User: A tyrosine on one helix of my target, a PadR N-terminal domain-containing transcription regulator, sits against the tail of a 78-residue minibinder.

The target sequence is: MPRQRDRVGWAEPALLILASLADGPKHGYAITKDVEEQTSIRLGPGTLYAAIARLEERGLVAPLDEDERRRPYRLTAQGQTVLDDKLRAMARFARTGLTRLGVANA

The starting binder is: MTRAERKARAERILTSLARRGVVLHKLIDAAERAGDTERAARLQRQAYDVDRQFFEVLAWAERQGFDAPLMLDRPYEQ

Predicted structure:
Amino acid sequence: MPRQRDRVGWAEPALLILASLADGPKHGYAITKDVEEQTSIRLGPGTLYAAIARLEERGLVAPLDEDERRRPYRLTAQGQTVLDDKLRAMARFARTGLTRLGVANA
Amino acid sequence: MTRAERKARAERILTSLARRGVVLHKLIDAAERAGDTERAARLQRQAYDVDRQFFEVLAWAERQGFDAPLMLDRPYEQ
């Protein structure tokens, strides 16, 4: 039986959530839809909220105190830094890979 | 059943499935911390089935033209 992690091996839920929050606060449903639209990955609600809880525990996301029933989450300053560091490392790795493929084409 | 009643029922089902998924993931974390890999695996299969049901109901609700029917705020942590 395939596990969700095995099918999605390239991106963990924490990274997807941080990236989704990079352009502004979102509540959980909006995060799920945004991640699906951008990556075709469907984060189940259990996976989503377990990951949000761990991110909040690490100080990387925080709830906004705007609507108690539909409270959005936002990146903290530390969350922005962690996300930026991860994305830069991923971009460097991706650039290396694409360069290797482009050398083969040349 | 009226359209409004069908919408409300779908929202209740989606909310119930989401809450079950959160509980299952808490139980998976606890099983992994205890080193109980067989229990963790069984719970993971249950969580997969809950997620699948959630997305099937969500897709049905979207085909009916219902507004985003699921409002998953914070888990009930308090």

How do they fit together?

Model: That tyrosine is target Y49, and binder L72, D73 and P75 gather around it. The binder's first two helices cover the target's R42 to A50 stretch, while binder L58 and E62 reach target Y29. Every structure and binding outcome here is a computational judgment of a modelled interface, not a measurement. The starting design is the incumbent until a variant outranks it.

User: Does Q46->K/F55->D leave binding intact?

Model: Yes, predicted binding is essentially untouched, and the incumbent stays. Both mutations lie in the binder's second helix, where position 46 has no lasting target contact either way. F55 rests against target T32, R42, L43 and G44, whereas aspartate forms a salt bridge with R42 in a shifted pose. The charge pair may compensate for the lost packing.

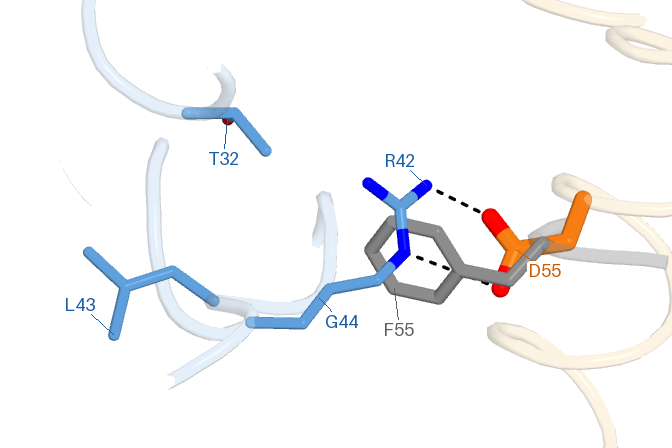
F55->D beside target T32, R42, L43 and G44, with the old side chain gray, the new one orange and target residues blue. Here and below, any dashes link polar atoms that lie close in one sampled model; a bond that most other predictions lack is treated as absent in the text.

User: L58->V/L72->K: keep or toss, binding-wise?

Model: Either, since modelled binding is unaffected, so the incumbent stays. In the second helix, the shorter valine only grazes target Y29. In the tail, lysine gives up leucine's packing and backbone hydrogen bond with target Y49. Neither leucine seems essential here.

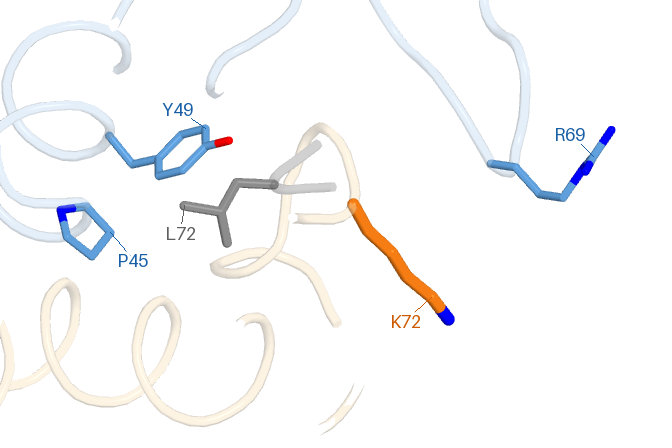
L72->K with target P45, Y49 and R69.

User: How does A68->F/M71->W compare with the incumbent?

Model: It probably matches it in predicted binding and is not carried forward. Neither loop position holds a steady target contact before or after, so the large rings apparently add no useful packing. Elsewhere, binder D51 gains a hydrogen bond to target T47.

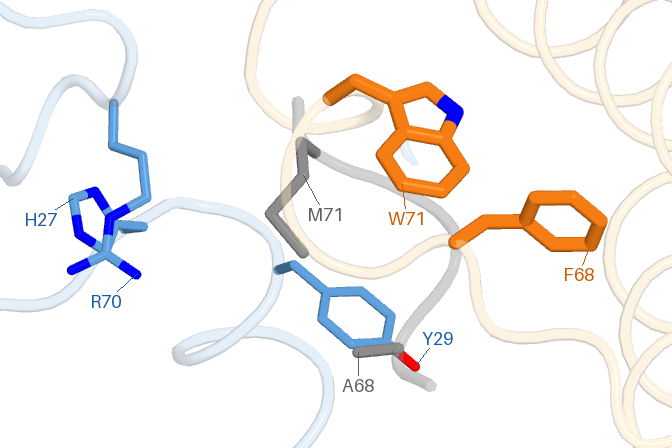
A68->F/M71->W near target H27, Y29 and R70.

User: Does F55->D/R74->F make this a better binder?

Model: No, it is predicted to be a worse one. In the incumbent, F55 covers the patch around target L43, and tail residue R74 leans on target R71 despite their like charges. The variant has no reliable pose, so its contacts are unknown. F55->D is tolerated alongside Q46->K, which casts suspicion on R74->F or the combination.

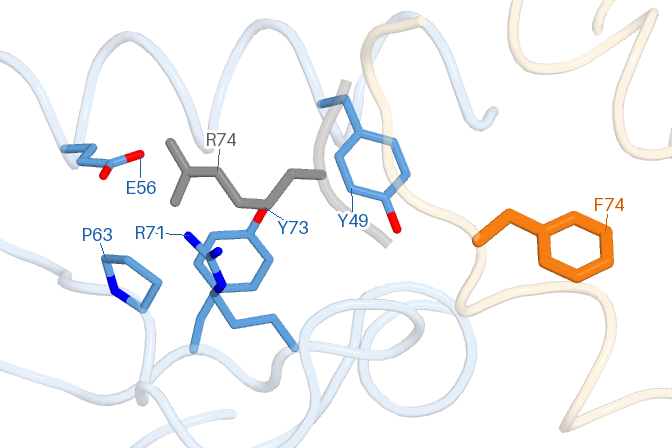
R74->F laid onto the incumbent's pose, with target Y49, E56, P63, R71 and Y73.

User: Does binding survive Y48->I/F54->Y?

Model: Yes, it is computed to be about the same, leaving the incumbent in place. On the second helix, Y48 only brushes target P2 and R7, while isoleucine meets target M1. Tyrosine at 54 lies against target P45 just as phenylalanine does, consistent with aromatic rings suiting a proline surface.

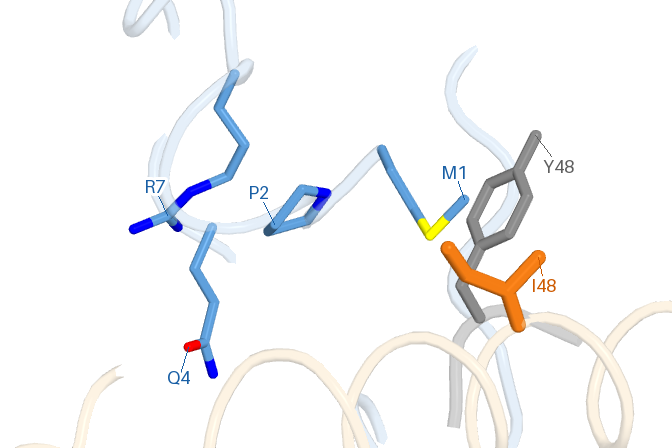
Y48->I beside target M1, P2, Q4 and R7.

User: Keep or toss F54->R/D73->N?

Model: Toss; predicted binding worsens greatly. The variant cannot be placed with confidence. It replaces the ring on target P45 with a flexible cation and neutralizes binder D73, which sits against target R69 and R70 and hydrogen-bonds to the backbone of R70 and R71. Both mutations make the binder more positive, plausibly a poor match for this arginine-rich target.

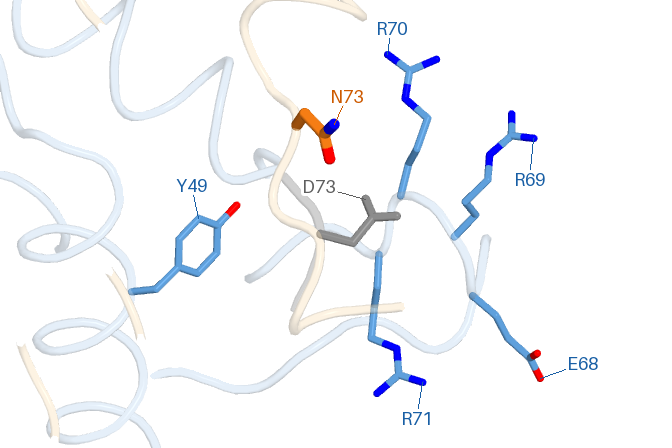
D73->N overlaid on the incumbent's pose, with target Y49 and E68 through R71.

User: Evaluate H25->E/F54->W against the incumbent.

Model: It is predicted to outperform it by a wide margin and becomes the incumbent. On the first helix, H25 touches target G46, T47 and A50 and hydrogen-bonds to T47; glutamate retains only the G46 contact. Tryptophan at 54 keeps target P45 and also reaches T32, so its broader ring may fill that space better. The pose shifts, moving binder A18 from target P45 to Y49 and letting binder D73 bond to the backbone of target G28. Neither mutation can be credited alone.

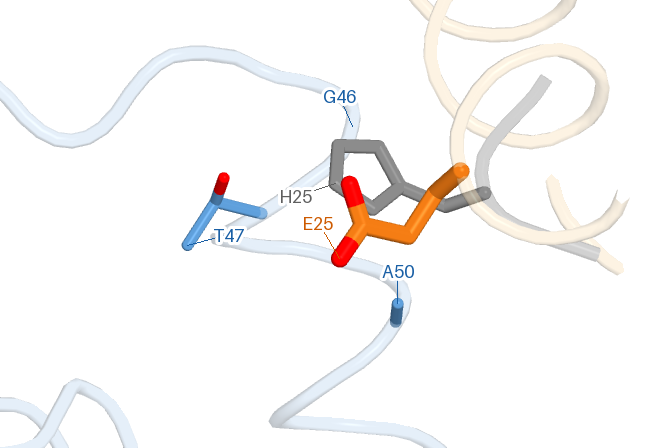
H25->E with target G46, T47 and A50.

User: Is the binder better with A68->H/R74->E?

Model: No, it is expected to be much worse. Binder A68 now rests on target Y29, whereas histidine merely skims target R70. Binder R74 has a salt bridge to target E56 and packs against R71, but glutamate holds neither. Reversing the charge may swap attraction to E56 for repulsion. Binder D73 also loses hydrogen bonds to target H27 and Y73.

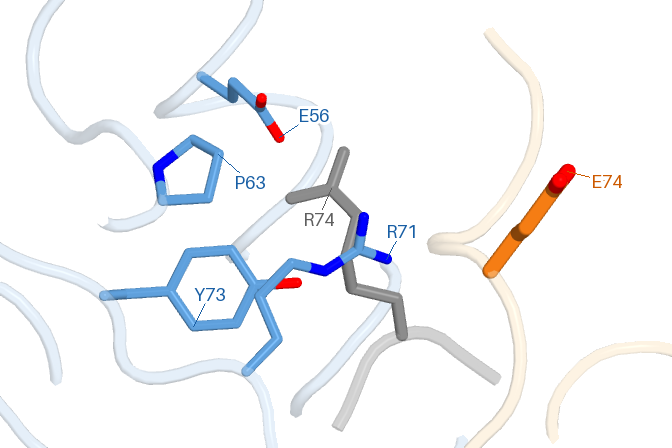
R74->E among target E56, P63, R71 and Y73.

User: Does L72->F/P75->R leave binding intact?

Model: No, it impairs predicted binding. Phenylalanine trades leucine's contact with target R69 for G28, Y29 and Y49. Arginine abandons proline's place on Y49 without finding a steady partner, and binder R74 loses its bridge to target E56. The rigid proline may help position the tail in a way the new packing cannot replace.

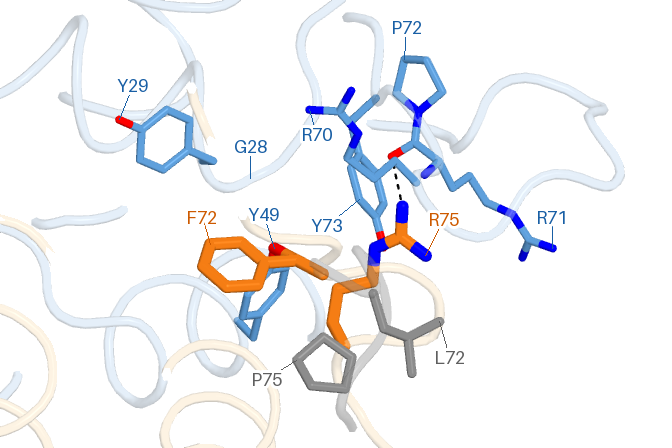
L72->F/P75->R with target G28, Y29, Y49 and R70 through Y73.

User: L58->G/P69->T: keep or toss?

Model: Keep; modelled binding improves, and both mutations join the incumbent. Leucine's packing on target Y29 gives way to a backbone hydrogen bond from glycine, perhaps because removing the side chain lets the tyrosine approach the helix. In the loop, threonine drops proline's contact with target R70, while binder D73 gains a salt bridge to that arginine. Either mutation could be responsible.

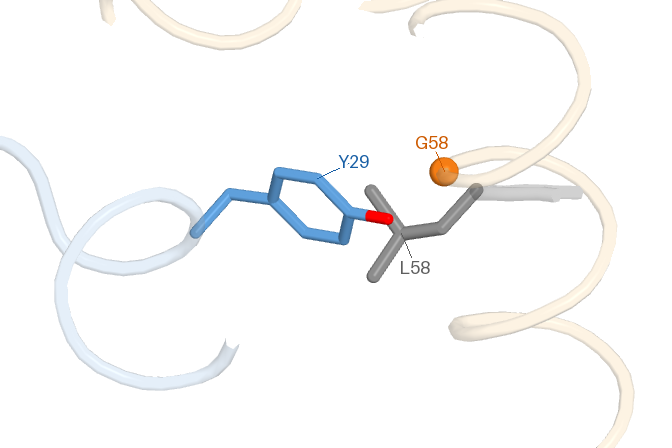
L58->G beside target Y29.

User: How does Q44->F/D73->E measure up to the incumbent?

Model: It probably outperforms it in computed binding and takes over as incumbent. On the second helix, position 44 exchanges a hydrogen bond to target R5 for packing against R3, a favorable kind of partner for an aromatic ring. Binder D73 engages target R70, whereas glutamate nestles among target H27, Y49, R69 and Y73, hydrogen-bonding to both tyrosines and the G28 backbone. Its own backbone pairs with that of R69. The extra methylene plausibly provides the reach, though F44 may share the credit.

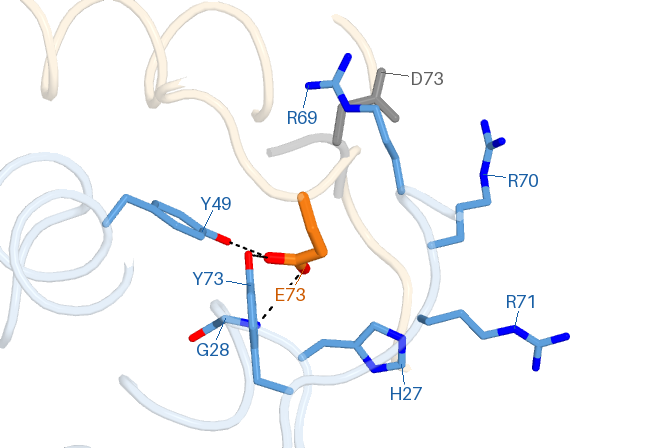
D73->E among target H27, G28, Y49, R69, R70, R71 and Y73.

User: Does L72->E/E73->T make a better binder?

Model: No, a far worse one by prediction. Position 72 leaves target R69 and R70 to hydrogen-bond with target Y49 and the Y29 backbone. The short, branched threonine at 73 loses glutamate's whole network and scarcely reaches those arginines. An acid one position earlier apparently cannot stand in for binder E73.

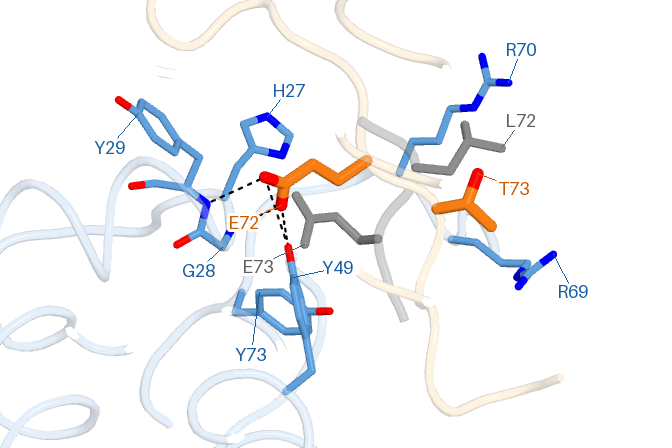
L72->E/E73->T with target H27, G28, Y29, Y49, R69, R70 and Y73.

User: Is binding preserved with F44->H/P75->F?

Model: No, predicted binding is badly impaired. The smaller, more polar histidine makes only glancing contact with target R3 and R5, and phenylalanine at 75 fails to take up proline's seat on target Y49. The pose shifts, and binder A18 also leaves Y49. Loosening two separate parts of the interface may explain the size of the drop.

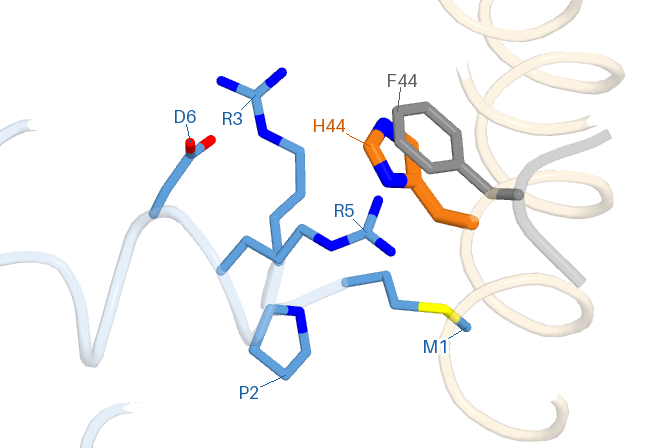
F44->H near target M1, P2, R3, R5 and D6.

User: Would you keep or toss I28->T/L70->Y?

Model: Toss; expected binding falls sharply. Position 28, on the first helix, hardly meets the target with either side chain. Loop residue L70 packs against target Y29, but tyrosine loses that contact and only brushes target R70, perhaps because it fits the space poorly. Hydrogen bonds from binder E62 to target Y29 and binder T69 to target H27 also disappear, as does binder E25's salt bridge to target R3.

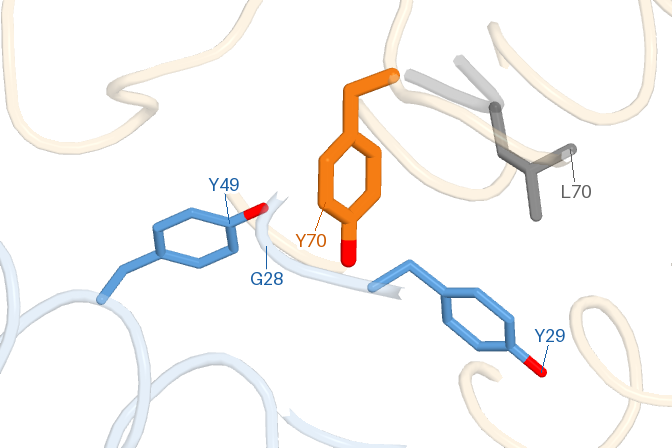
L70->Y with target G28, Y29 and Y49.

User: Evaluate F44->Q/P75->A against the incumbent.

Model: It is predicted to underperform it severely. The mutations remove the rings that rest on target R3 and Y49, and no trustworthy pose shows what replaces them. Earlier incumbents carry Q44 and still dock, hinting that losing the proline matters, although this pair does not isolate it.

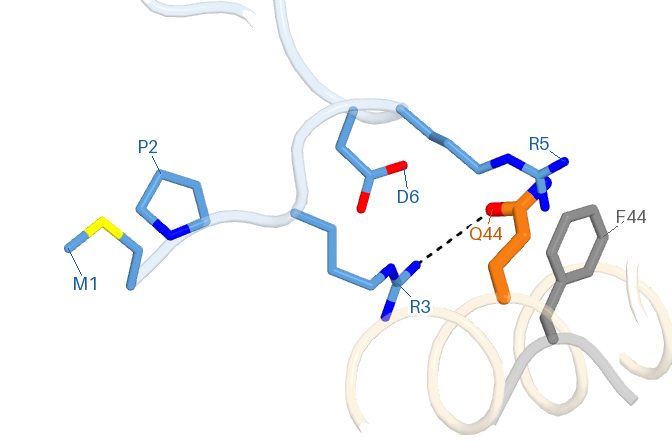
F44->Q beside target M1, P2, R3, R5 and D6.

User: Does F44->Y/P75->E improve the binder?

Model: No, it is modelled as much worse. Tyrosine adds only a hydroxyl, yet nearly loses touch with target R3. Glutamate at 75 leaves target Y49 for faint contact with E68 and R71. Binder E62 and T69 lose their hydrogen bonds to target Y29 and H27, suggesting that the disturbance spreads.

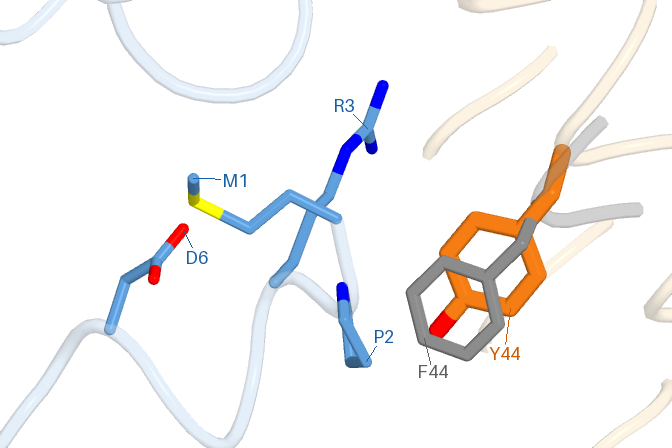
F44->Y near target M1, P2, R3 and D6.

User: Does E62->Q/E73->D leave binding intact?

Model: No, computed binding suffers greatly, and there is no dependable pose to inspect. In the incumbent, E62 hydrogen-bonds to target Y29 and forms a salt bridge with target K33, which neutral glutamine cannot do. Aspartate at 73 may be too short for glutamate's network around target G28, Y49 and Y73. Earlier incumbents tolerate D73, however, so shortening alone may not explain the result.

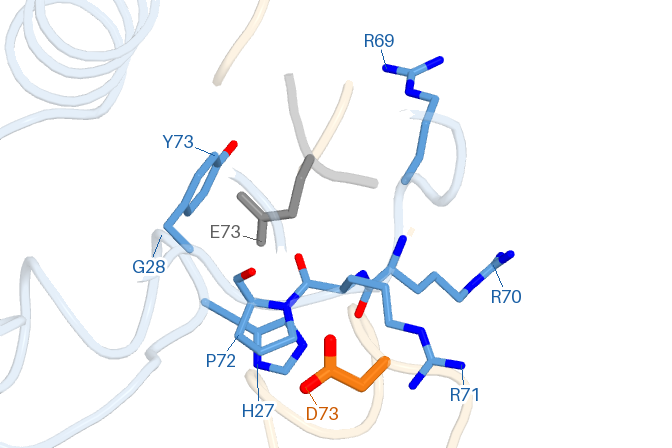
E73->D laid onto the incumbent's pose, with target H27, G28 and R69 through Y73.

User: E11->T/R19->H: keep or toss, binding-wise?

Model: Toss; predicted binding is far weaker. Both positions are on the first helix. Threonine gives up E11's salt bridge to target R70, while histidine removes R19's like-charge encounter with target R69 and makes no lasting contact. Any relief seems outweighed by the lost bridge and by binder E62 and T69 losing their bonds to target Y29 and H27.

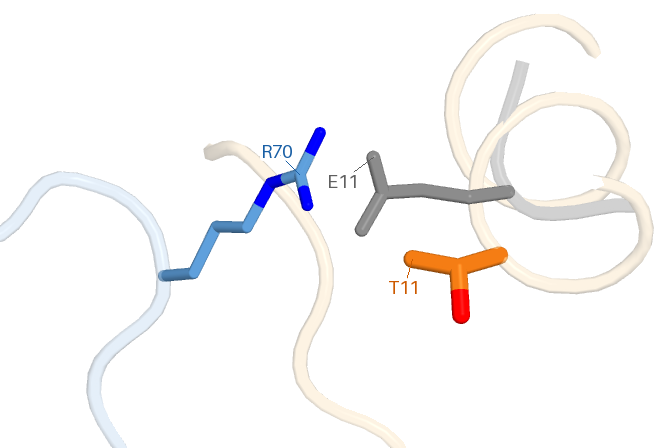
E11->T beside target R70.

User: Which design comes out best overall?

Model: The incumbent carrying H25->E/Q44->F/F54->W/L58->G/P69->T/D73->E. It is predicted to bind far better than the start, and its interface is confidently modelled.

Its sequence is: MTRAERKARAERILTSLARRGVVLEKLIDAAERAGDTERAARLFRQAYDVDRQWFEVGAWAERQGFDATLMLERPYEQ

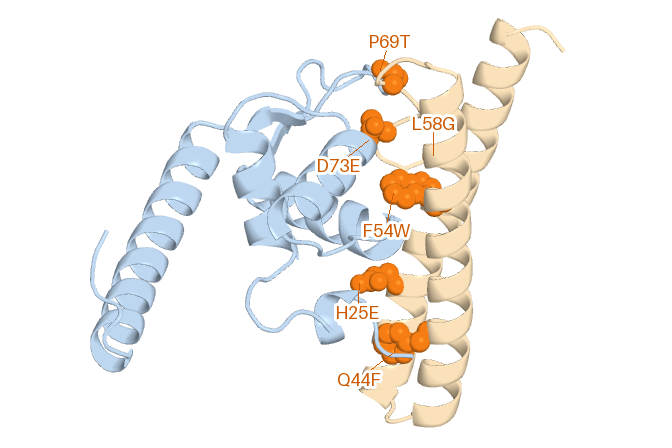
The whole final complex, with the target pale blue, the binder pale orange and side chains that differ from the start as orange spheres.

User: What does this target want from a binder?

Model: The predictions favor acids facing its basic residues: binder E11 at target R70, binder E25, D29 and E32 around target R5, and binder E62 at target K33. They also favor glutamate at binder position 73, long enough to reach the target's G28 backbone, Y49 and Y73.

For packing, they favor tryptophan at 54 across target Y29, T32 and P45, and phenylalanine at 44 against target R3. Binder L70 rests on target Y29, binder A18, M71, P75 and Y76 surround target Y49, and binder R74 lies along target Y73. Binder position 58 needs no large side chain.

Because the mutations come in pairs, these individual preferences are inferences. With that caution, the predictions argue against replacing binder P75 or R74, shortening E73, enlarging L70, neutralizing E11 or E62, or putting a positive charge at 54.